The target is acyl-CoA thioesterase from Gammaproteobacteria.

Target sequence: MAEMTDYAAVFVHRFPMAVRWGDMDAYGHVNNVNFLRYFESGRVAYAQEAYDHPVGANGENVILADTQCSFKRQLHYPGDITILSRTSRVGRTSMTMEQIIVQGDGALVATSRSVMVWFDFRSQRPVPVPDSLKSRLRRYEAALPEGL

Starting binder: SFDDFEEALAAQLATARAAERRMRRTGSPRAEIPVLVRRRSGRRRRAYAGRATLEDDGEGRLRFRYVLLDVLDEDDEDDRRRLREAERELQ

Folding the sequences together gives this model.
Amino acid sequence: MAEMTDYAAVFVHRFPMAVRWGDMDAYGHVNNVNFLRYFESGRVAYAQEAYDHPVGANGENVILADTQCSFKRQLHYPGDITILSRTSRVGRTSMTMEQIIVQGDGALVATSRSVMVWFDFRSQRPVPVPDSLKSRLRRYEAALPEGL
Amino acid sequence: SFDDFEEALAAQLATARAAERRMRRTGSPRAEIPVLVRRRSGRRRRAYAGRATLEDDGEGRLRFRYVLLDVLDEDDEDDRRRLREAERELQ
């Protein structure tokens, strides 16, 4: 079993939230689609803080190019969860984000790995991750992302 | 903005519930879900064509994956043609 302390040691960003009654399906559990929305909430909050969600004068921003989620445990209402997020790798034009969802007792509920691409909407091409973003991530993350 | 795209993507993935139900009903280990997200970004309208899969991970747990395949400018004639092709493939 993945230990809460192993994950907590590397995840600086934590986004607490509550499971809502409307998140459950007819089987009495949170539907797997709603885990995707939980991860989304964590990604948005993380990007606001860690990436400073920058919009360059030349129309650059991040886009989600790839995400993969694994569902480990069922959730029920009522319940409290925390989404933990970090950037685990920075490539030339991309960042890899790792996320987990844990319950109040620390139990691992779900994991996610996403690839974000730094994208220039004017040219419609991936472009290099800015040095300012790399510097920010070096200061922000407890575990230095690969490639930095 | 980044959060606007992800919210639009999440709304498009509502069909994943139907795919999950099909997997349970048929015993299939995998379902594919075409995804087309349309968003206004500044003055431009864009379409994000992608593919999602839902599958059993071999340990009795489900796994979801989404991959972005193309970003299309709806105001560009060549991209509009590609968008129409992508829409037909989603049928």

Every structure and outcome here is a computed prediction, untested by experiment.

Problem: Do R17S, F64L and V67R together make the binder stick better in the model?

Solution: No, predicted binding worsens, and the starting design remains the incumbent. The binder's Phe64 lies against target Leu36 and Phe71 and makes a backbone hydrogen bond with Cys69. Leu64 pairs with target Thr67 instead as the binder shifts. Ser17 trades target Asn31 for a hydrogen bond to Arg37, and Arg67 finds no lasting partner.

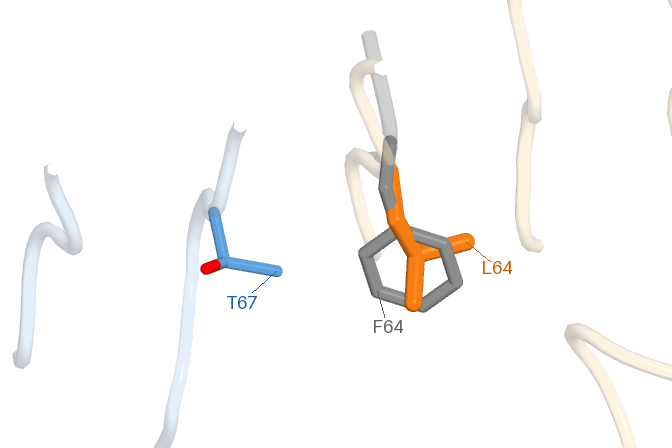
F64L near target Thr67, with the old binder overlaid on the new pose (old side chain gray, new orange, target blue). Each close-up shows one of several predicted models, with close polar atoms joined by dashes; the discussion ignores those that don't recur across predictions.

Problem: Keep, cut or indifferent: E7A, L62V and Y66K?

Solution: Cut; predicted binding falls sharply, and the mutant cannot be placed reliably. In the incumbent, Glu7 hydrogen-bonds to target Glu40, while Leu62 and Tyr66 pair with and lean against target Phe71 and Thr67. Trimming one strand side chain and charging another may loosen that pairing.

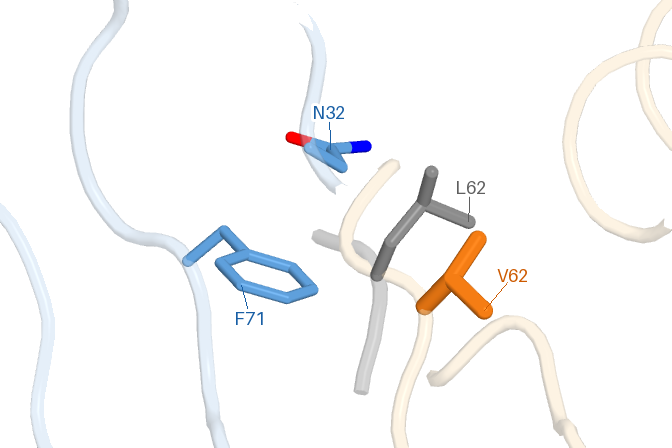
L62V near target Asn32 and Phe71, overlaid on the earlier pose.

Problem: Would R61D with L69E be expected to raise or lower binding?

Solution: Raise it, most likely, so this mutant becomes the incumbent. The binder's loop residue Arg61 puts a positive charge beside target Lys72, and Asp61 turns that repulsion into a salt bridge. This is the likelier cause, since position 69 has no regular target contact before or after.

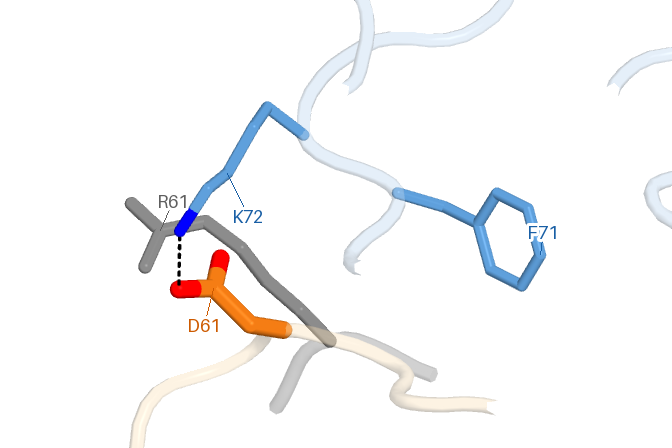
R61D with target Phe71 and Lys72.

Problem: Do F2Y and F5Q make this a weaker binder in the model?

Solution: Not weaker, just about equivalent, and the incumbent stays. Early in the binder's first helix, Tyr2 keeps target Gln48 and exchanges Ala47 for Val44. Gln5 gives up phenylalanine's contacts with target Arg43 and Val44 but hydrogen-bonds to the Val62 backbone, perhaps compensating.

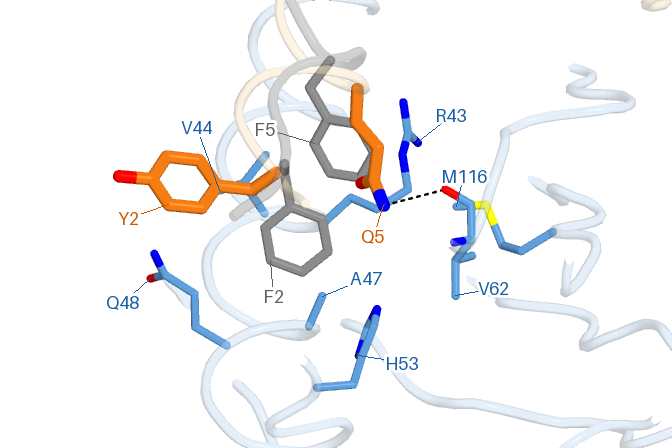
F2Y and F5Q among target Arg43, Val44, Ala47, Gln48, His53, Val62 and Met116.

Problem: Do Q12H and D73H improve predicted binding?

Solution: No, they make it much worse. The binder's Gln12 only grazes the target, whereas His12 presses against target Glu40 and Leu64. His73 loses aspartate's faint contact with target Gln124. These contacts do not explain so large a drop.

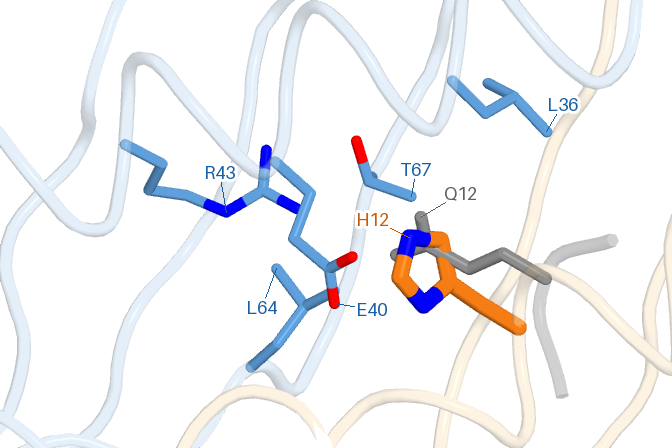
Q12H among target Leu36, Glu40, Arg43, Leu64 and Thr67.

Problem: What is your call on Y66I with D73Y?

Solution: Cut; predicted binding drops steeply, leaving no trustworthy pose. The binder's Tyr66 pairs with target Thr67 through its backbone, which isoleucine could also do, so the missing ring may matter. However, the other swap again removes Asp73 from beside target Gln124, and either could be responsible.

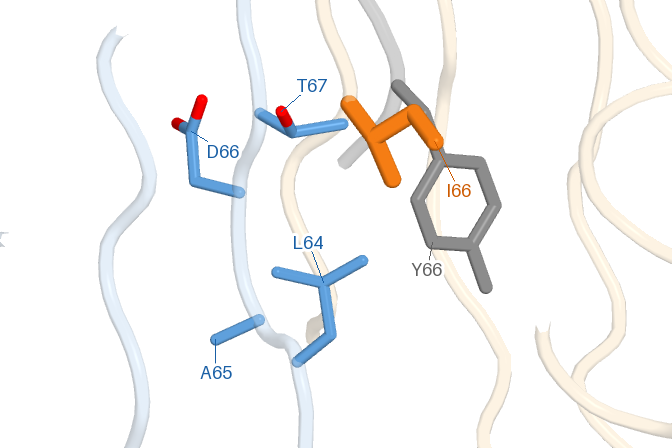
Y66I near target Leu64 through Thr67, overlaid on the earlier pose.

Problem: Should Y48F with R63K raise or lower predicted binding?

Solution: Lower it, most likely. The binder's Phe48 meets target Phe121 more closely than tyrosine does, and Lys63 retains arginine's contact with target Ser70. Binder Phe2 loses target Gln48, but little else accounts for the decline.

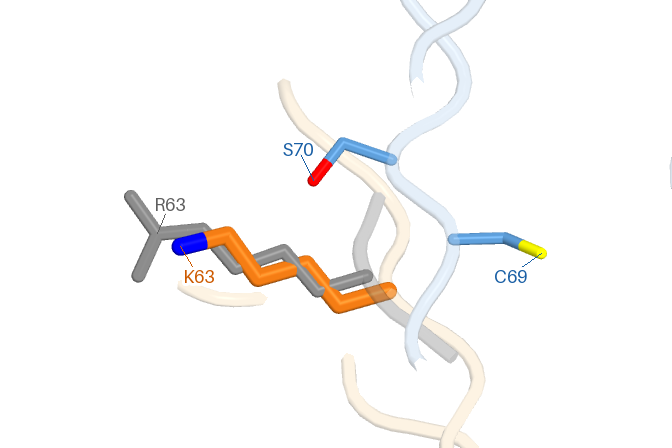
R63K beside target Cys69 and Ser70.

Problem: Are L9K and R46W predicted to weaken binding?

Solution: Yes, they are. The binder's Leu9 nestles against target Leu36, Arg37 and Glu40; Lys9 keeps only Glu40, though with a salt bridge. Trp46 abandons arginine's contact and hydrogen bond with target Phe121 for Gln124. The new polar bonds apparently cannot repay those losses.

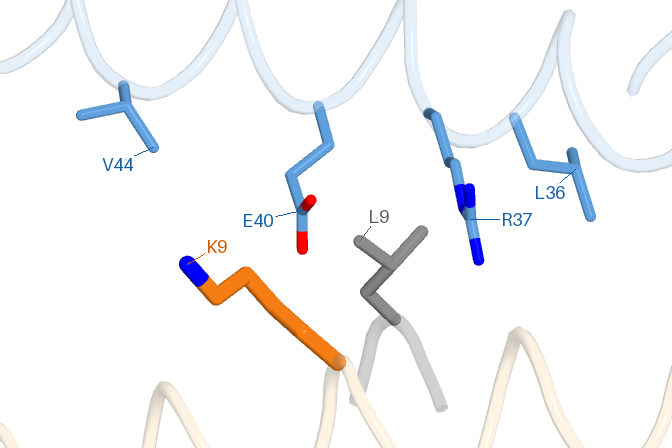
L9K among target Leu36, Arg37, Glu40 and Val44.

Problem: Do F2L and Y66F help the modelled binder stick?

Solution: No, predicted binding stays roughly where it was, as does the incumbent. The binder repositions, and residue 2 moves from target Ala47 and Gln48 to the hydrophobic Val62 and Met116. Phe66 preserves the backbone bond to target Thr67, suggesting that tyrosine's hydroxyl is dispensable.

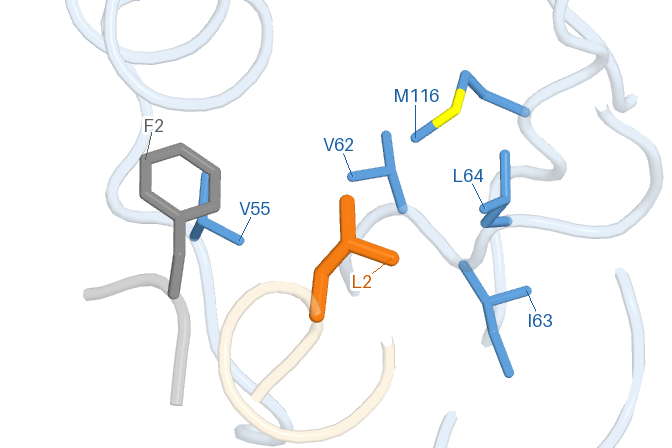
F2L among target Val55, Val62, Ile63, Leu64 and Met116, with the old binder overlaid on the new pose.

Problem: Would you keep or cut L13E with Y66F?

Solution: Keep; predicted binding improves, giving a new incumbent. Like leucine, the binder's Glu13 rests against target Val33 and Arg37, but it adds a salt bridge to that arginine. Phe66 still pairs with target Thr67. The bridge is a plausible cause, although binder Gln12, Arg39 and Tyr48 also gain contacts.

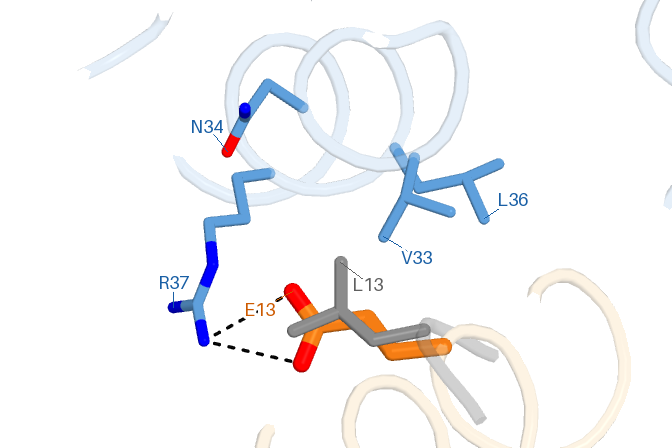
L13E among target Val33, Asn34, Leu36 and Arg37.

Problem: Which way would E6G with L68P be expected to move binding?

Solution: Far down, with no dependable placement of the binder. Its Leu68 makes a backbone bond with target Ala65, and proline, lacking an amide hydrogen, suits strand pairing poorly. Glu6 only brushes target Glu40, but glycine could also destabilize the binder's helix.

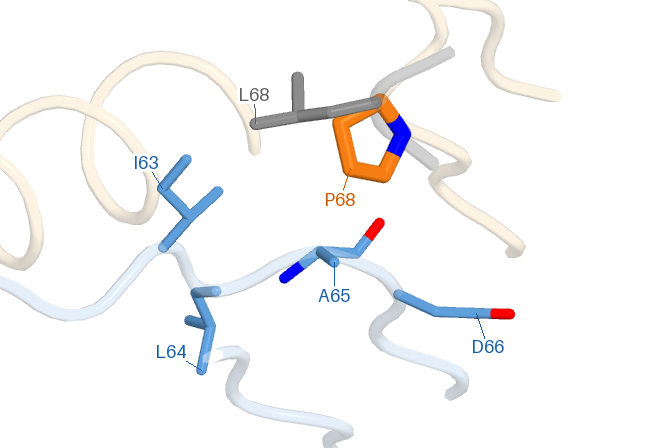
L68P near target Ile63 through Asp66, overlaid on the earlier pose.

Problem: Do F5Q, V67R and L68I weaken predicted binding?

Solution: Not weaker; stronger, in fact, and all three enter the incumbent. The binder's Arg67 reaches target Asp66, an oppositely charged residue that valine hardly meets. Ile68, a good strand former, retains the bond to target Ala65. Gln5 surrenders phenylalanine's close contacts with target Arg43, Val55 and Met116, which therefore seem expendable.

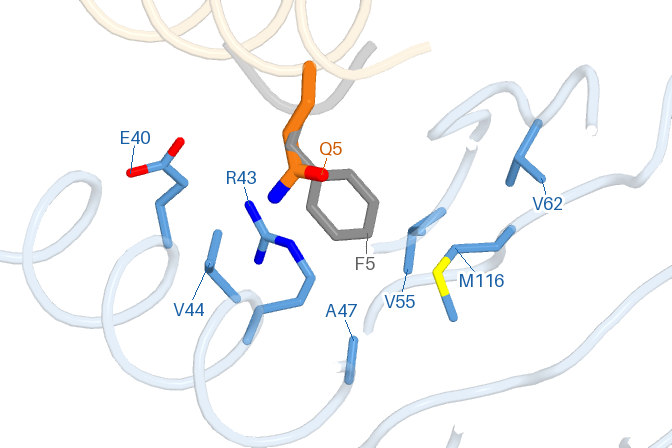
F5Q among target Glu40, Arg43, Val44, Ala47, Val55, Val62 and Met116.

Problem: Does the model suggest a tighter hold with S1G and L62I?

Solution: No, predicted binding is about level, so the incumbent stands. The binder's Ile62 reproduces leucine's backbone bond and side-chain contact with target Phe71. Gly1 loses only glancing contacts with a target loop.

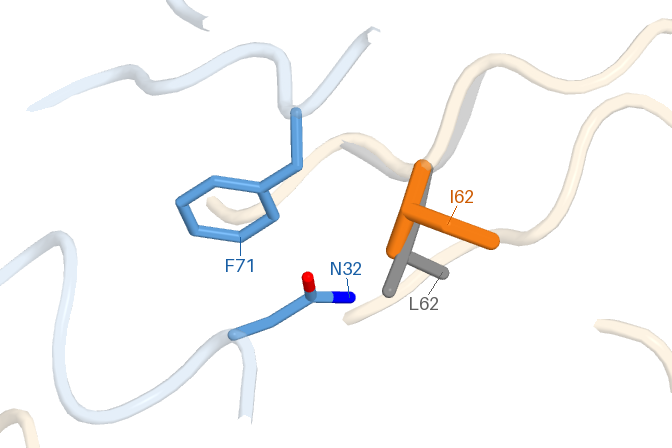
L62I beside target Asn32 and Phe71.

Problem: Keep, cut or indifferent: R63E, F66Y and I68L?

Solution: Cut; predicted binding worsens. The binder's Glu63 gains a hydrogen bond to target Ser70, while Tyr66 and Leu68 keep their backbone bonds to target Thr67 and Ala65. Elsewhere, binder Arg46 loses its hydrogen bond to target Phe121, which may contribute.

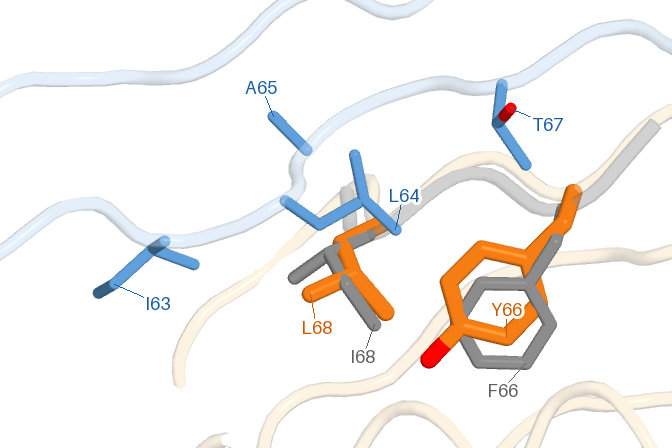
F66Y and I68L beside target Ile63, Leu64, Ala65 and Thr67.

Problem: Would F2V, Q5T and D79E be expected to raise or lower binding?

Solution: Lower it, most likely. The binder's smaller Val2 withdraws from target Val44 and Val55, Thr5 skims only target Glu40, and Glu79 loses target Gln124. The lost contacts are all faint, so the explanation is uncertain.

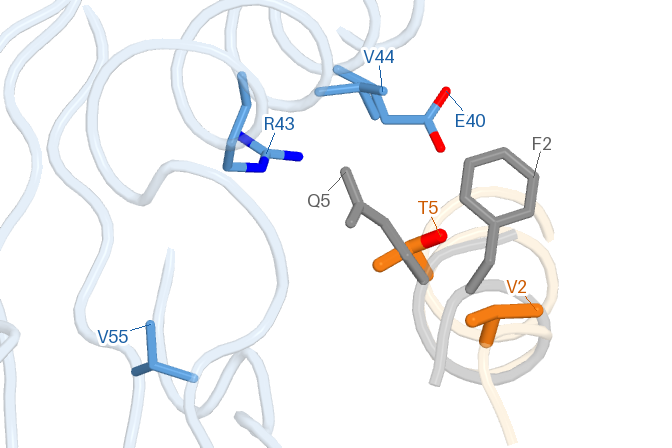
Q5T and F2V near target Glu40, Arg43, Val44 and Val55.

Problem: Do R63E and F66Y alone make a weaker binder in the model?

Solution: Not weaker, just comparable, and the incumbent is retained. The binder's Glu63 again bonds to target Ser70, and Tyr66 to target Thr67. Since adding I68L to this pair lowers predicted binding, isoleucine appears preferable at 68, perhaps because its branched side chain steadies the strand.

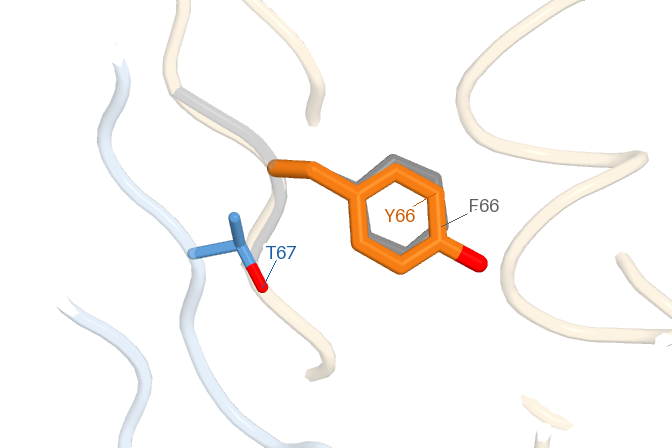
F66Y beside target Thr67.

Problem: Do E20Q and F64L improve the predicted grip?

Solution: No, they make it far worse. The binder's Gln20 moves from the fringe of target Asn31 and Asn32 onto Val33. Leu64 once more forfeits target Leu36, Phe71 and Cys69 and pairs with Thr67, suggesting that the strand slips without the ring.

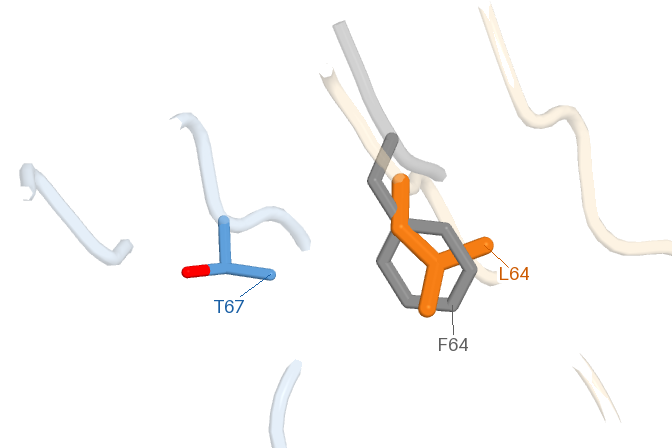
F64L near target Thr67, with the old binder overlaid on the new pose.

Problem: What is your call on F64L with F66Y?

Solution: Cut; predicted binding falls heavily, and no convincing pose emerges. Tyr66 is tolerated alongside R63E, so suspicion falls on losing the binder's Phe64, whose ring spans target Leu36 and Phe71.

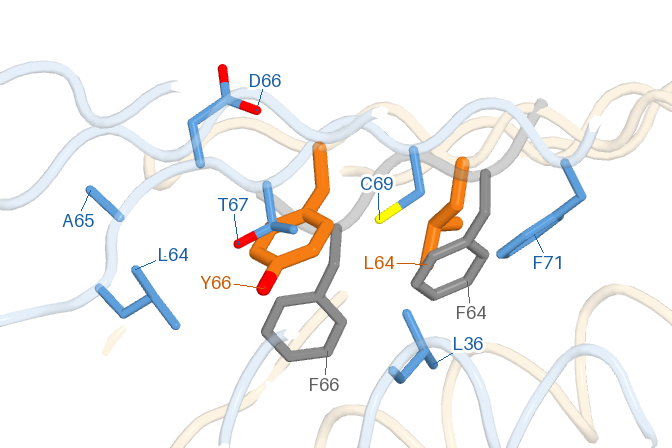
F64L and F66Y near target Leu36, Leu64 through Thr67, Cys69 and Phe71, overlaid on the earlier pose.

The best design carries F5Q, L13E, R61D, Y66F, V67R, L68I and L69E, and is predicted to bind far better than the start.

Final binder: SFDDQEEALAAQEATARAAERRMRRTGSPRAEIPVLVRRRSGRRRRAYAGRATLEDDGEGDLRFRFRIEDVLDEDDEDDRRRLREAERELQ

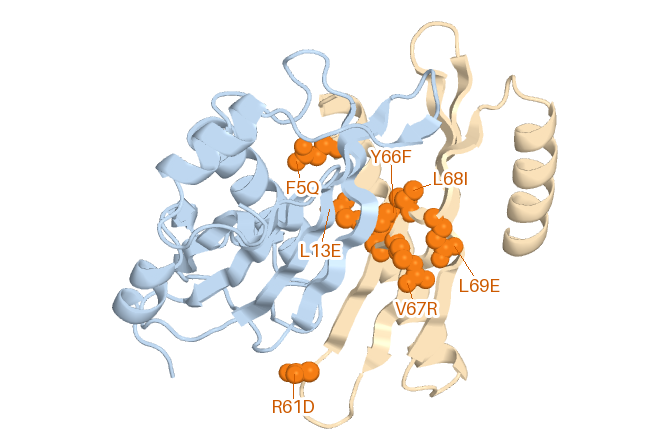
The final complex, with the target pale blue, the binder pale orange and changed side chains as orange spheres.

The predictions favor a binder strand paired with the target's Ala65 to Phe71 stretch. On that strand they favor leucine or isoleucine at 62, phenylalanine at 64, either aromatic tried (phenylalanine or tyrosine) at 66, and isoleucine at 68. On the binder's flanks, Leu9 lies against the target helix and Arg46 holds target Phe121. Complementary charges accompany the gains: binder Asp61 faces target Lys72, Glu13 faces Arg37, and Arg67 faces Asp66.

The predictions argue against leucine at binder position 64, proline in the pairing strand, and a positive charge beside target Lys72. Replacing binder Asp73 also looks risky. Because these swaps come in groups, most individual preferences remain inferences.